Side-chain swaps in a nanobody against an acyl-CoA thioesterase

The target, an acyl-CoA thioesterase from Balneolaceae: MGYVYNGRYLEYFEAARTEMIRSYGLSYRNMEDEGIMLPVINAELEYKSPVFYDEEINIKVLLYEVPVARLVTYYKVVANERQKLCVEGKVVLCFMDEETRRPIRAPKFFLDSIPNFSK

The starting nanobody: QVQLVETGGGLVQAGGSLRLSCAASGRTDRIAAMAWFRQAPGTEREFVALISYGGIAEYADSVKGRFVISRDNDKNMAYLQMNSLKSEDTAIYYCGATDYFIFYGRYYANAYDYWGQGTQVTVSS

Computed backbone of the complex, before any changes:
Amino acid sequence: MGYVYNGRYLEYFEAARTEMIRSYGLSYRNMEDEGIMLPVINAELEYKSPVFYDEEINIKVLLYEVPVARLVTYYKVVANERQKLCVEGKVVLCFMDEETRRPIRAPKFFLDSIPNFSK
Amino acid sequence: QVQLVETGGGLVQAGGSLRLSCAASGRTDRIAAMAWFRQAPGTEREFVALISYGGIAEYADSVKGRFVISRDNDKNMAYLQMNSLKSEDTAIYYCGATDYFIFYGRYYANAYDYWGQGTQVTVSS
Repeated sequence: MGYVYNGRYLEYFEAARTEMIRSYGLSYRNMEDEGIMLPVINAELEYKSPVFYDEEINIKVLLYEVPVARLVTYYKVVANERQKLCVEGKVVLCFMDEETRRPIRAPKFFLDSIPNFSK
Repeated sequence: QVQLVETGGGLVQAGGSLRLSCAASGRTDRIAAMAWFRQAPGTEREFVALISYGGIAEYADSVKGRFVISRDNDKNMAYLQMNSLKSEDTAIYYCGATDYFIFYGRYYANAYDYWGQGTQVTVSS
């Protein structure tokens, strides 16, 4: 049991994503107040190297795509001292109207708060 | 690529103030966080302050209450207002940037991909 359990990474990604959203001046509470839910609909992980129980890690959260109906987030877990990429992750969330329970497009206030992605 | 250029360094008396600027150019549309680090001779780069895209600031304990970081996303600028300067603040100050959010380890220099060439700050008595 010298390694981090697999389920732990999804918890780390959720925490990291919450803080990333907050770093843009948003929050899940703000979206909830506007009647918008953001449930996770898919998660994928690739375990490249184990992370030891007491090892410091960096979790990088990346956005590559401008959201339309989905918010697609990417994660890299790097062991800090070894500078080793240990886990890659992808979590897909769906913007959803709380009342109708139907998917919607990313709201304008969300799009206005994130960096402008140009390709 | 992103290029960073620091300005505003110089000689200042203890107790004085100085404002550093960091101008970002190139592919700046994805910069998520900007930070200031400093380095005295014979030491590693030391975290000073960081600011997120949304303006959330964090500071090293040694500068908290004396330094203020800010950014202007439209101009791709970050600023470090340094007040109540002390001789131990003497260092080369470096602007760093990253185009991803760092949940853990954002206080380490190796978490930042882009760096300026630095600007010297010297605090004299």

Residues are numbered sequentially along each chain, not by an antibody scheme. Every structure and binding change described here is a computational prediction rather than an experimental observation.

The site includes a target helix bearing Ala16, Glu19, Met20, Ser23 and Tyr24, a strand running from Ile57 to Leu62, and the tail from Ile114 onward. The nanobody's CDR3 lies along that strand, with Phe101 and Phe103 hydrogen-bonding to its backbone while their rings reach the helix. CDR2 meets the target's Ser23 and Tyr24, and CDR1 reaches the tail. Each mutant is built on, and compared with, the best design so far, called the incumbent.

Mutant 1. Tyr53Phe and Phe103Ser together leave the modelled interaction about as strong as before. In CDR2, Phe53 still rests against the target's Tyr24 and Pro115, though no longer Ile114. In CDR3, Ser103 gives up some of the ring's nonpolar contacts but hydrogen-bonds to the target's Glu19 and keeps the backbone bond to Ile59. The binder's Arg106 also gains a salt bridge to Glu19. Polar contacts may be compensating for the lost ring. The starting design remains the incumbent.

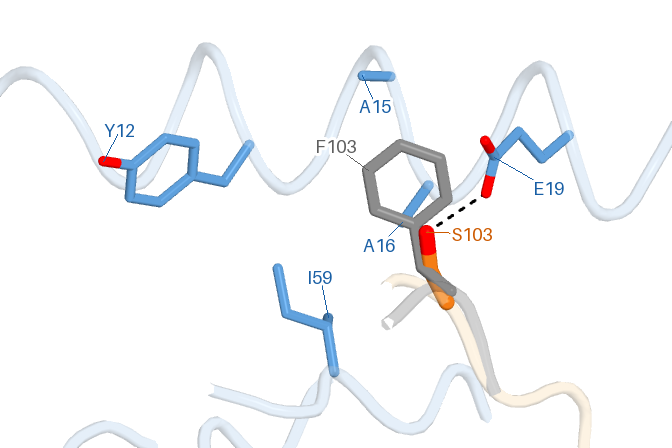
Phe103Ser near the target's Ala16, Glu19 and Ile59, with the old side chain in gray, the new one in orange and target residues in blue. Only one of the repeated predictions is pictured each time, with dashes for its possible hydrogen bonds; the discussion ignores those that don't recur across predictions.

Mutant 2. With Gly54Tyr and Tyr100Glu, the design underperforms badly in silico. Gly54 in CDR2 had made a backbone hydrogen bond with the target's Ser23, while Tyr100 in CDR3 lay against Lys60 and Leu62 and hydrogen-bonded to the lysine. The mutant cannot be placed reliably, so its contacts are unknown. A ring at 54 may crowd the helix, and glutamate offers far less nonpolar surface than tyrosine, but either swap could be responsible.

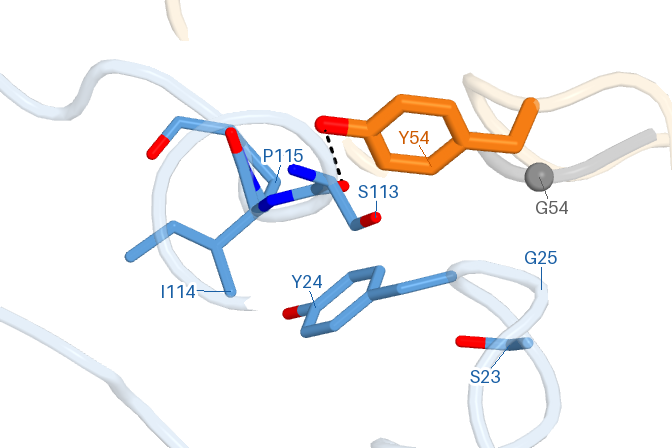
Gly54Tyr beside the target's Ser23, Tyr24 and Gly25.

Mutant 3. Asp29His with Asn110Gln makes no real difference in silico. Both original residues only graze the target. In CDR1, His29 now lies against the target's Phe117 and Lys119 and hydrogen-bonds to the latter's backbone. In CDR3, the longer Gln110 hydrogen-bonds to the target's Asn80 and touches Gln83. Extra contacts need not improve a prediction, and the incumbent stays.

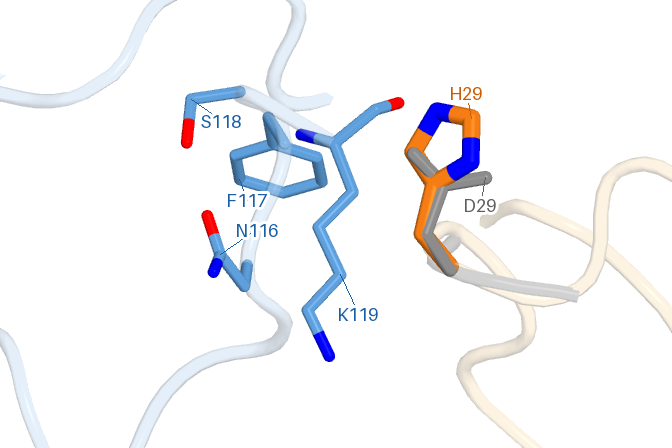
Asp29His alongside the target's tail, Asn116 to Lys119.

Mutant 4. Phe101Glu and Phe103Asp make the modelled interaction much weaker. Phe101 had nestled among the target's Glu19, Met20, Ser23 and Val61, and Phe103 against Ala15, Ala16, Glu19 and Ile59. No dependable binding geometry emerges for the mutant. Burying carboxylates on this largely nonpolar surface, next to an acidic residue, would plausibly cost both lost hydration and charge repulsion.

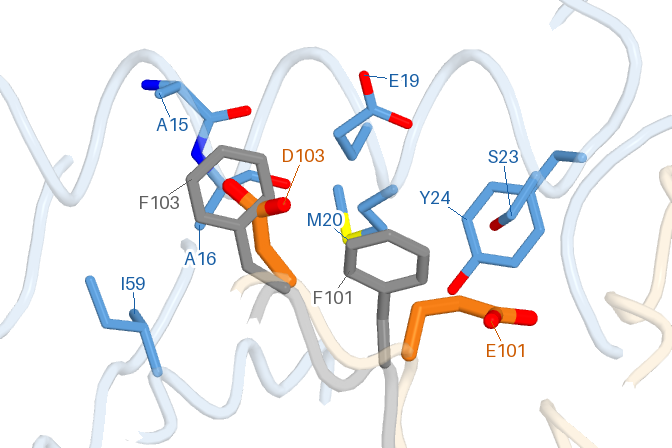
Phe101Glu and Phe103Asp with the target's Ala16, Glu19, Met20 and Ile59.

Mutant 5. Arg30Asn paired with Phe101Glu also underperforms by a wide margin in silico. Arg30 in CDR1 had hydrogen-bonded to the backbone of the target's Leu63 and leaned on Phe117, a reach that asparagine probably lacks. The mutant's placement is again uncertain. Phe101Glu is common to this mutant and the previous one, which makes it the leading suspect, although it has not been tested alone.

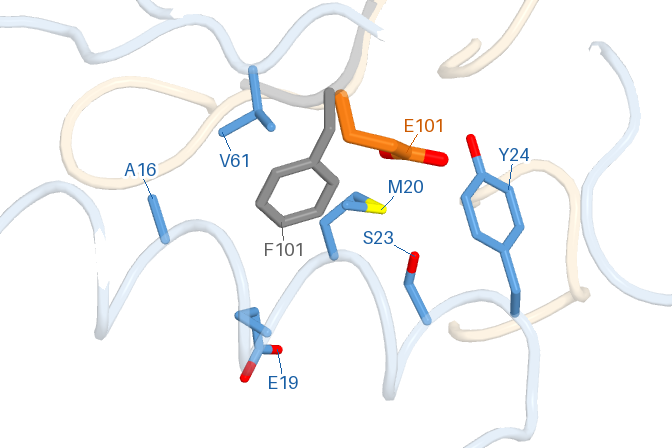
Phe101Glu among the target's Glu19, Met20, Ser23 and Val61.

Mutant 6. The modelled interaction gets weaker with Ser52Asn and Asn110Tyr. Ser52 in CDR2 had sat against the target's Ser23 and hydrogen-bonded to its backbone, whereas Asn110 only brushed Asn58, Asn80 and Gln83. Both replacements are larger, but without a trustworthy model of the complex, the loss cannot be traced to either.

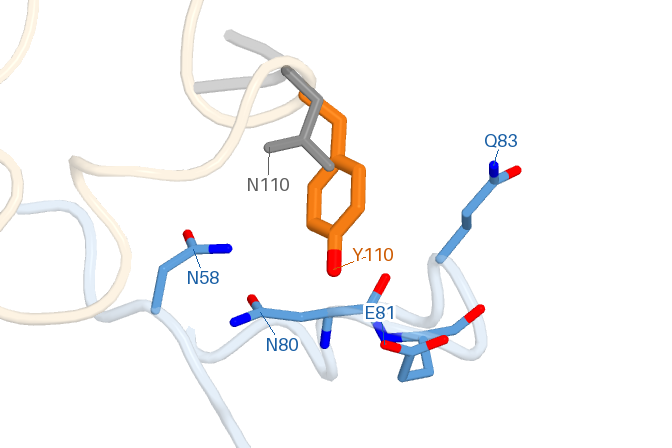
Asn110Tyr near the target's Asn58, Asn80 and Gln83.

Mutant 7. Gly55Ala performs on a par with the incumbent in silico. This CDR2 glycine had only a glancing contact with the target's Ser23, and the alanine makes no consistent contact. The position seems peripheral enough to accept a methyl group without profiting from it.

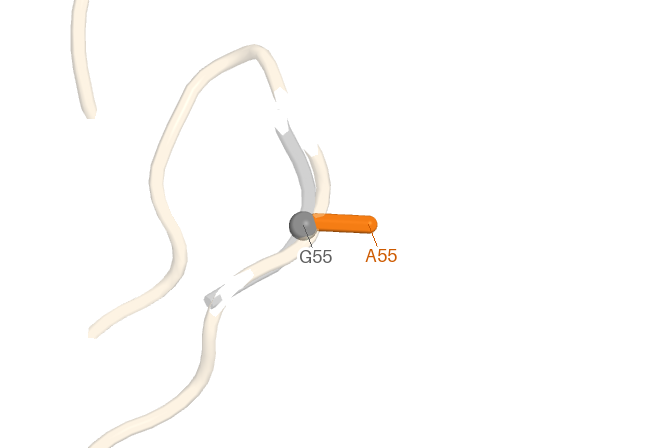
Gly55Ala, with no target residue close enough to be drawn.

Mutant 8. Ser52Leu and Gly54Ala leave the modelled interaction essentially unchanged. Leu52 stays against the target's Ser23 but has no hydroxyl to hydrogen-bond with it. Ala54 preserves the backbone bond to Ser23 and adds contact with the target's Tyr24. So the bond from Ser52 appears dispensable in this combination, and position 54 has room for at least a methyl. Neither swap is kept.

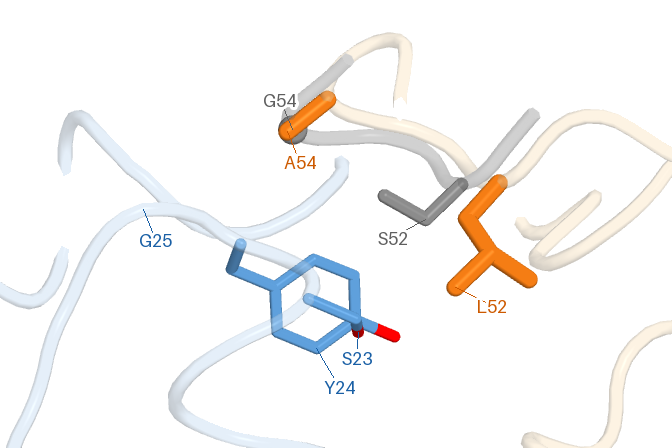
Gly54Ala and Ser52Leu around the target's Ser23, Tyr24 and Gly25.

Mutant 9. Asp29Gly outperforms the incumbent in silico. The aspartate only skimmed the target's tail around Pro115, Asn116 and Phe117, and the glycine does much the same, so the contacts do not explain the gain. Glycine may let CDR1 settle more comfortably. Simply removing the negative charge is a less convincing explanation, since the mutant with histidine here gained nothing. This design becomes the incumbent.

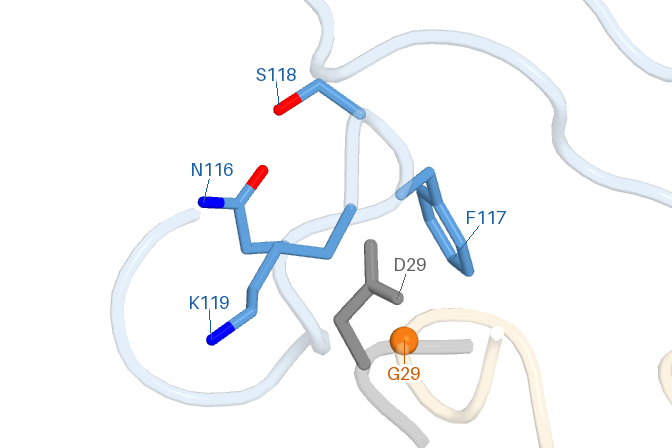
Asp29Gly next to the target's Asn116, Phe117, Ser118 and Lys119.

Mutant 10. Gly29Lys with Tyr53Val underperforms in silico. Lysine replaces the newly adopted glycine, and valine removes a ring that spanned the target's Tyr24, Ile114 and Pro115. The new contacts cannot be read with confidence. Since phenylalanine was tolerated at 53, valine may be too short to cover that nonpolar patch, but losing Gly29 could equally account for the result.

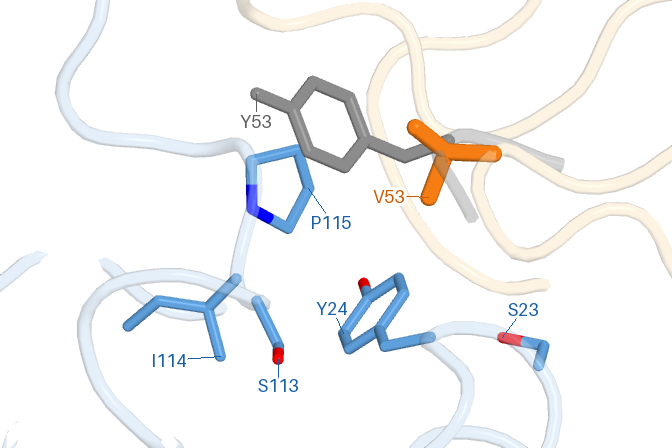
Tyr53Val facing the target's Tyr24, Ile114 and Pro115.

Mutant 11. With Ile102Thr and Phe103Leu, the modelled interaction gets stronger. Ile102 hardly met the target, whereas Thr102 lies against the strand's Asn58 and Lys60, polar neighbours that may suit it better. Leu103 keeps the phenylalanine's contacts, including the backbone bond to the target's Ile59. Meanwhile the binder's Tyr100 shifts its hydrogen bond from the target's Lys60 to Lys76, which it now also rests against. The swaps share the credit, and both pass into the new incumbent.

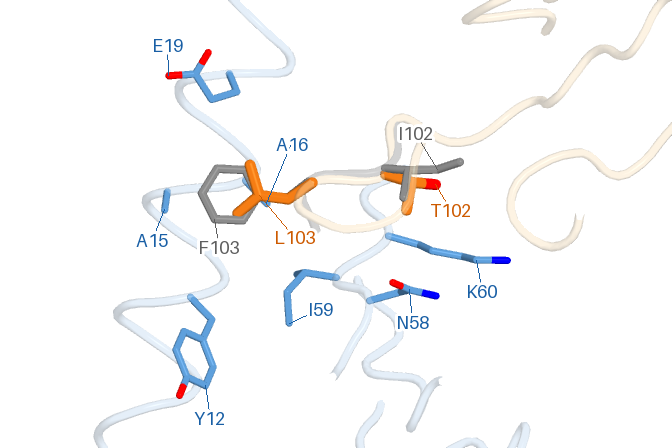
Phe103Leu and Ile102Thr with the target's Ala16, Glu19, Asn58, Ile59 and Lys60.

Mutant 12. Leu103Asn and Tyr108Glu outperform that incumbent in silico. Asn103 lets go of the target's Ala15, Ala16 and Glu19, but retains the backbone pairing with Ile59 and adds a side-chain hydrogen bond to that residue's backbone. Its neutral amide may thus secure CDR3 to the strand. Position 108, also in CDR3, is only marginally in contact before and after, and the binder's Asn110 loses a hydrogen bond to the target's Asn80. The contacts point toward Asn103, without isolating it. Both swaps are carried forward.

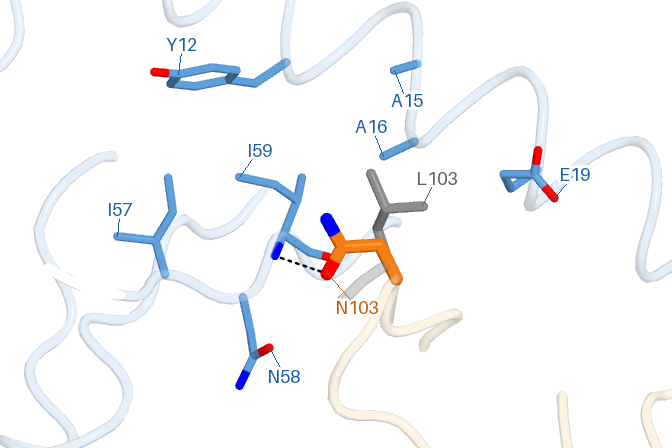
Leu103Asn between the target's Ala16 and Glu19 and its Ile57 to Ile59 segment.

Mutant 13. Thr102Asn and Gly105Pro weaken the modelled interaction sharply. Asn102 keeps contact with the target's Lys60 but loses Asn58. Gly105 had hydrogen-bonded through its backbone to Asn58, which Pro105 merely touches, and the binder's Asn110 comes away from the target's Gln83. Proline lacks a backbone NH and restricts loop shape, so it may disrupt this part of CDR3, though both swaps erode the hold on Asn58.

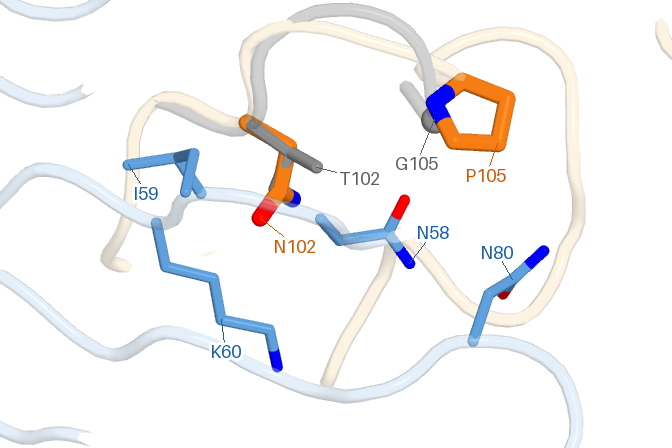
Thr102Asn and Gly105Pro along the target's Asn58, Ile59 and Lys60.

Mutant 14. Ala32Tyr together with Ala111Asn underperforms in silico. Both alanines were at the fringe of the interface. Tyr32 in CDR1 now lies against the target's Ser23 and Tyr24 and hydrogen-bonds to the serine, while Asn111 in CDR3 remains marginal. However, the binder's Phe101 trades the target's Ser23 for Ala16, and Tyr100 abandons Lys76 for its former hydrogen bond to Lys60. The new contacts may come at the price of displacing CDR3.

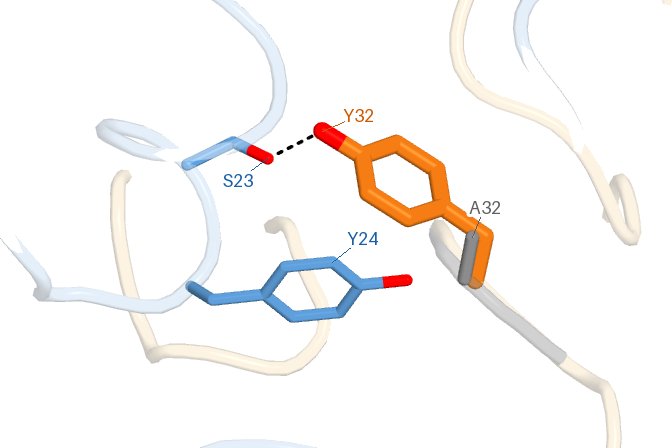
Ala32Tyr beside the target's Ser23 and Tyr24.

Mutant 15. The modelled interaction also gets weaker when Tyr104Gly accompanies Ala111Asn. Neither CDR3 position does more than brush the target, before or after. Yet the binder's Tyr100 loses the target's Lys76 and Thr102 loses Asn58, and a new salt bridge from the binder's Arg106 to the target's Glu19 does not make up the deficit. Glycine may loosen the loop, or Ala111Asn, shared with the previous mutant, may shift it.

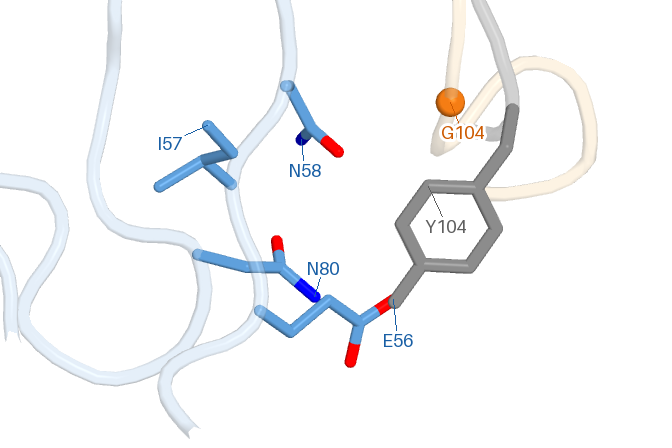
Tyr104Gly near the target's Glu56, Ile57, Asn58 and Asn80.

Mutant 16. Asp99Thr alone underperforms in silico. Asp99 in CDR3 scarcely reached the target's Val61 and Leu62, and threonine has no lasting contact. Once more the binder's Tyr100 leaves the target's Lys76 and Thr102 leaves Asn58. Because this is a single swap, it suggests that Asp99 matters indirectly, perhaps by holding its neighbours in position.

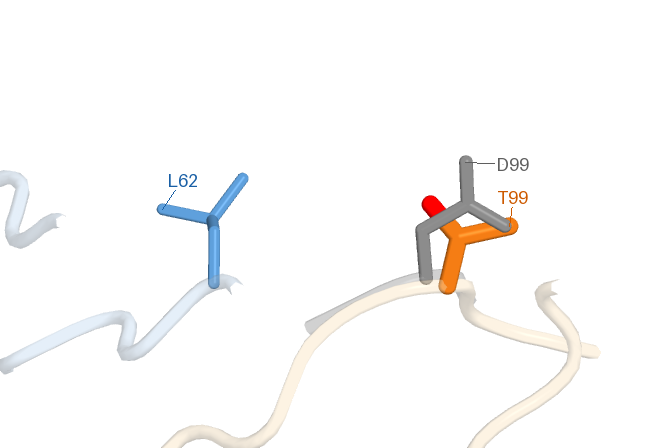
Asp99Thr near the target's Leu62.

Mutant 17. Asp99Thr combined with Asn110Ser makes the modelled interaction far weaker. Thr99 again stays off the target, and the binder's Tyr100 again loses the target's Lys76. The shorter Ser110 also forfeits the asparagine's contact with the target's Gln83. The drop exceeds that for Asp99Thr alone, implying that Asn110Ser adds a cost of its own, at least in this background.

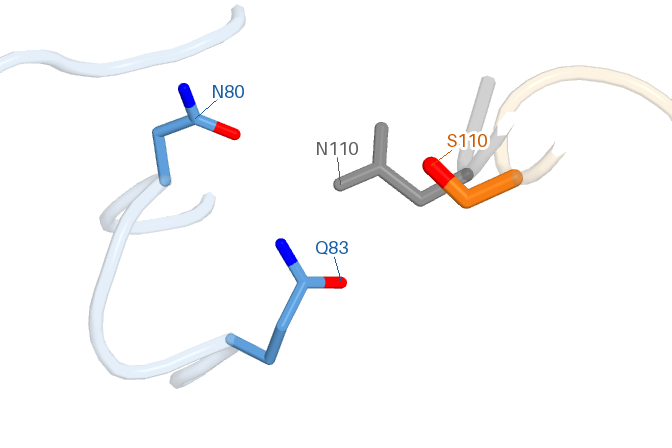
Asn110Ser near the target's Asn80 and Gln83.

The best design overall is mutant 12, which carries Asp29Gly, Ile102Thr, Phe103Asn and Tyr108Glu relative to the start. It far outperforms the starting nanobody in silico, and its interface is predicted with confidence.

Its sequence: QVQLVETGGGLVQAGGSLRLSCAASGRTGRIAAMAWFRQAPGTEREFVALISYGGIAEYADSVKGRFVISRDNDKNMAYLQMNSLKSEDTAIYYCGATDYFTNYGRYEANAYDYWGQGTQVTVSS

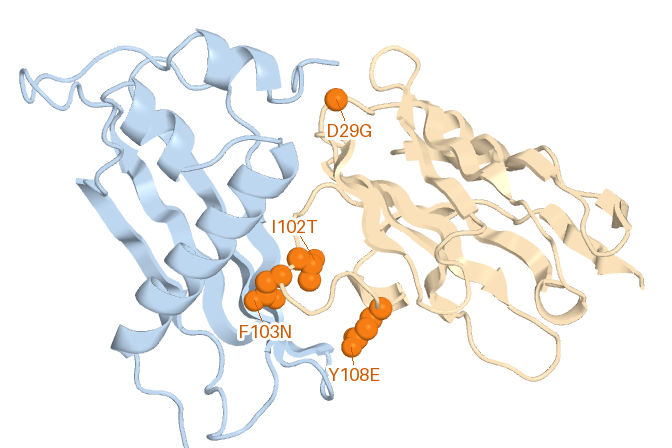
The whole final complex, with the target in pale blue, the binder in pale orange and the side chains that differ from the start as orange spheres.

Against this target, the predictions favor a CDR3 that pairs with the exposed strand, through backbone hydrogen bonds from binder positions 101, 103 and 105 to the target's Val61, Ile59 and Asn58. They favor Phe101 against the target's Met20 and its neighbours, and Tyr100 across the target's Lys60, Leu62 and Lys76. Binder position 103 accepts varied uncharged side chains, with asparagine, next to Thr102, in the best design. Asp99 and Asn110 appear worth keeping despite their modest direct contacts.

Outside CDR3, the predictions favor an aromatic ring at binder position 53 over the target's Tyr24 and Pro115, a small residue at 54 bonding to the target's Ser23, and glycine at 29, whose backbone bonds to the target's Lys119 in the final model. With the caution that most swaps were tried in pairs, they argue against acidic side chains at binder positions 100, 101 and 103, bulk at 54, proline at 105, and changes at the fringe that pull CDR3 away from the target's Lys76 and Asn58.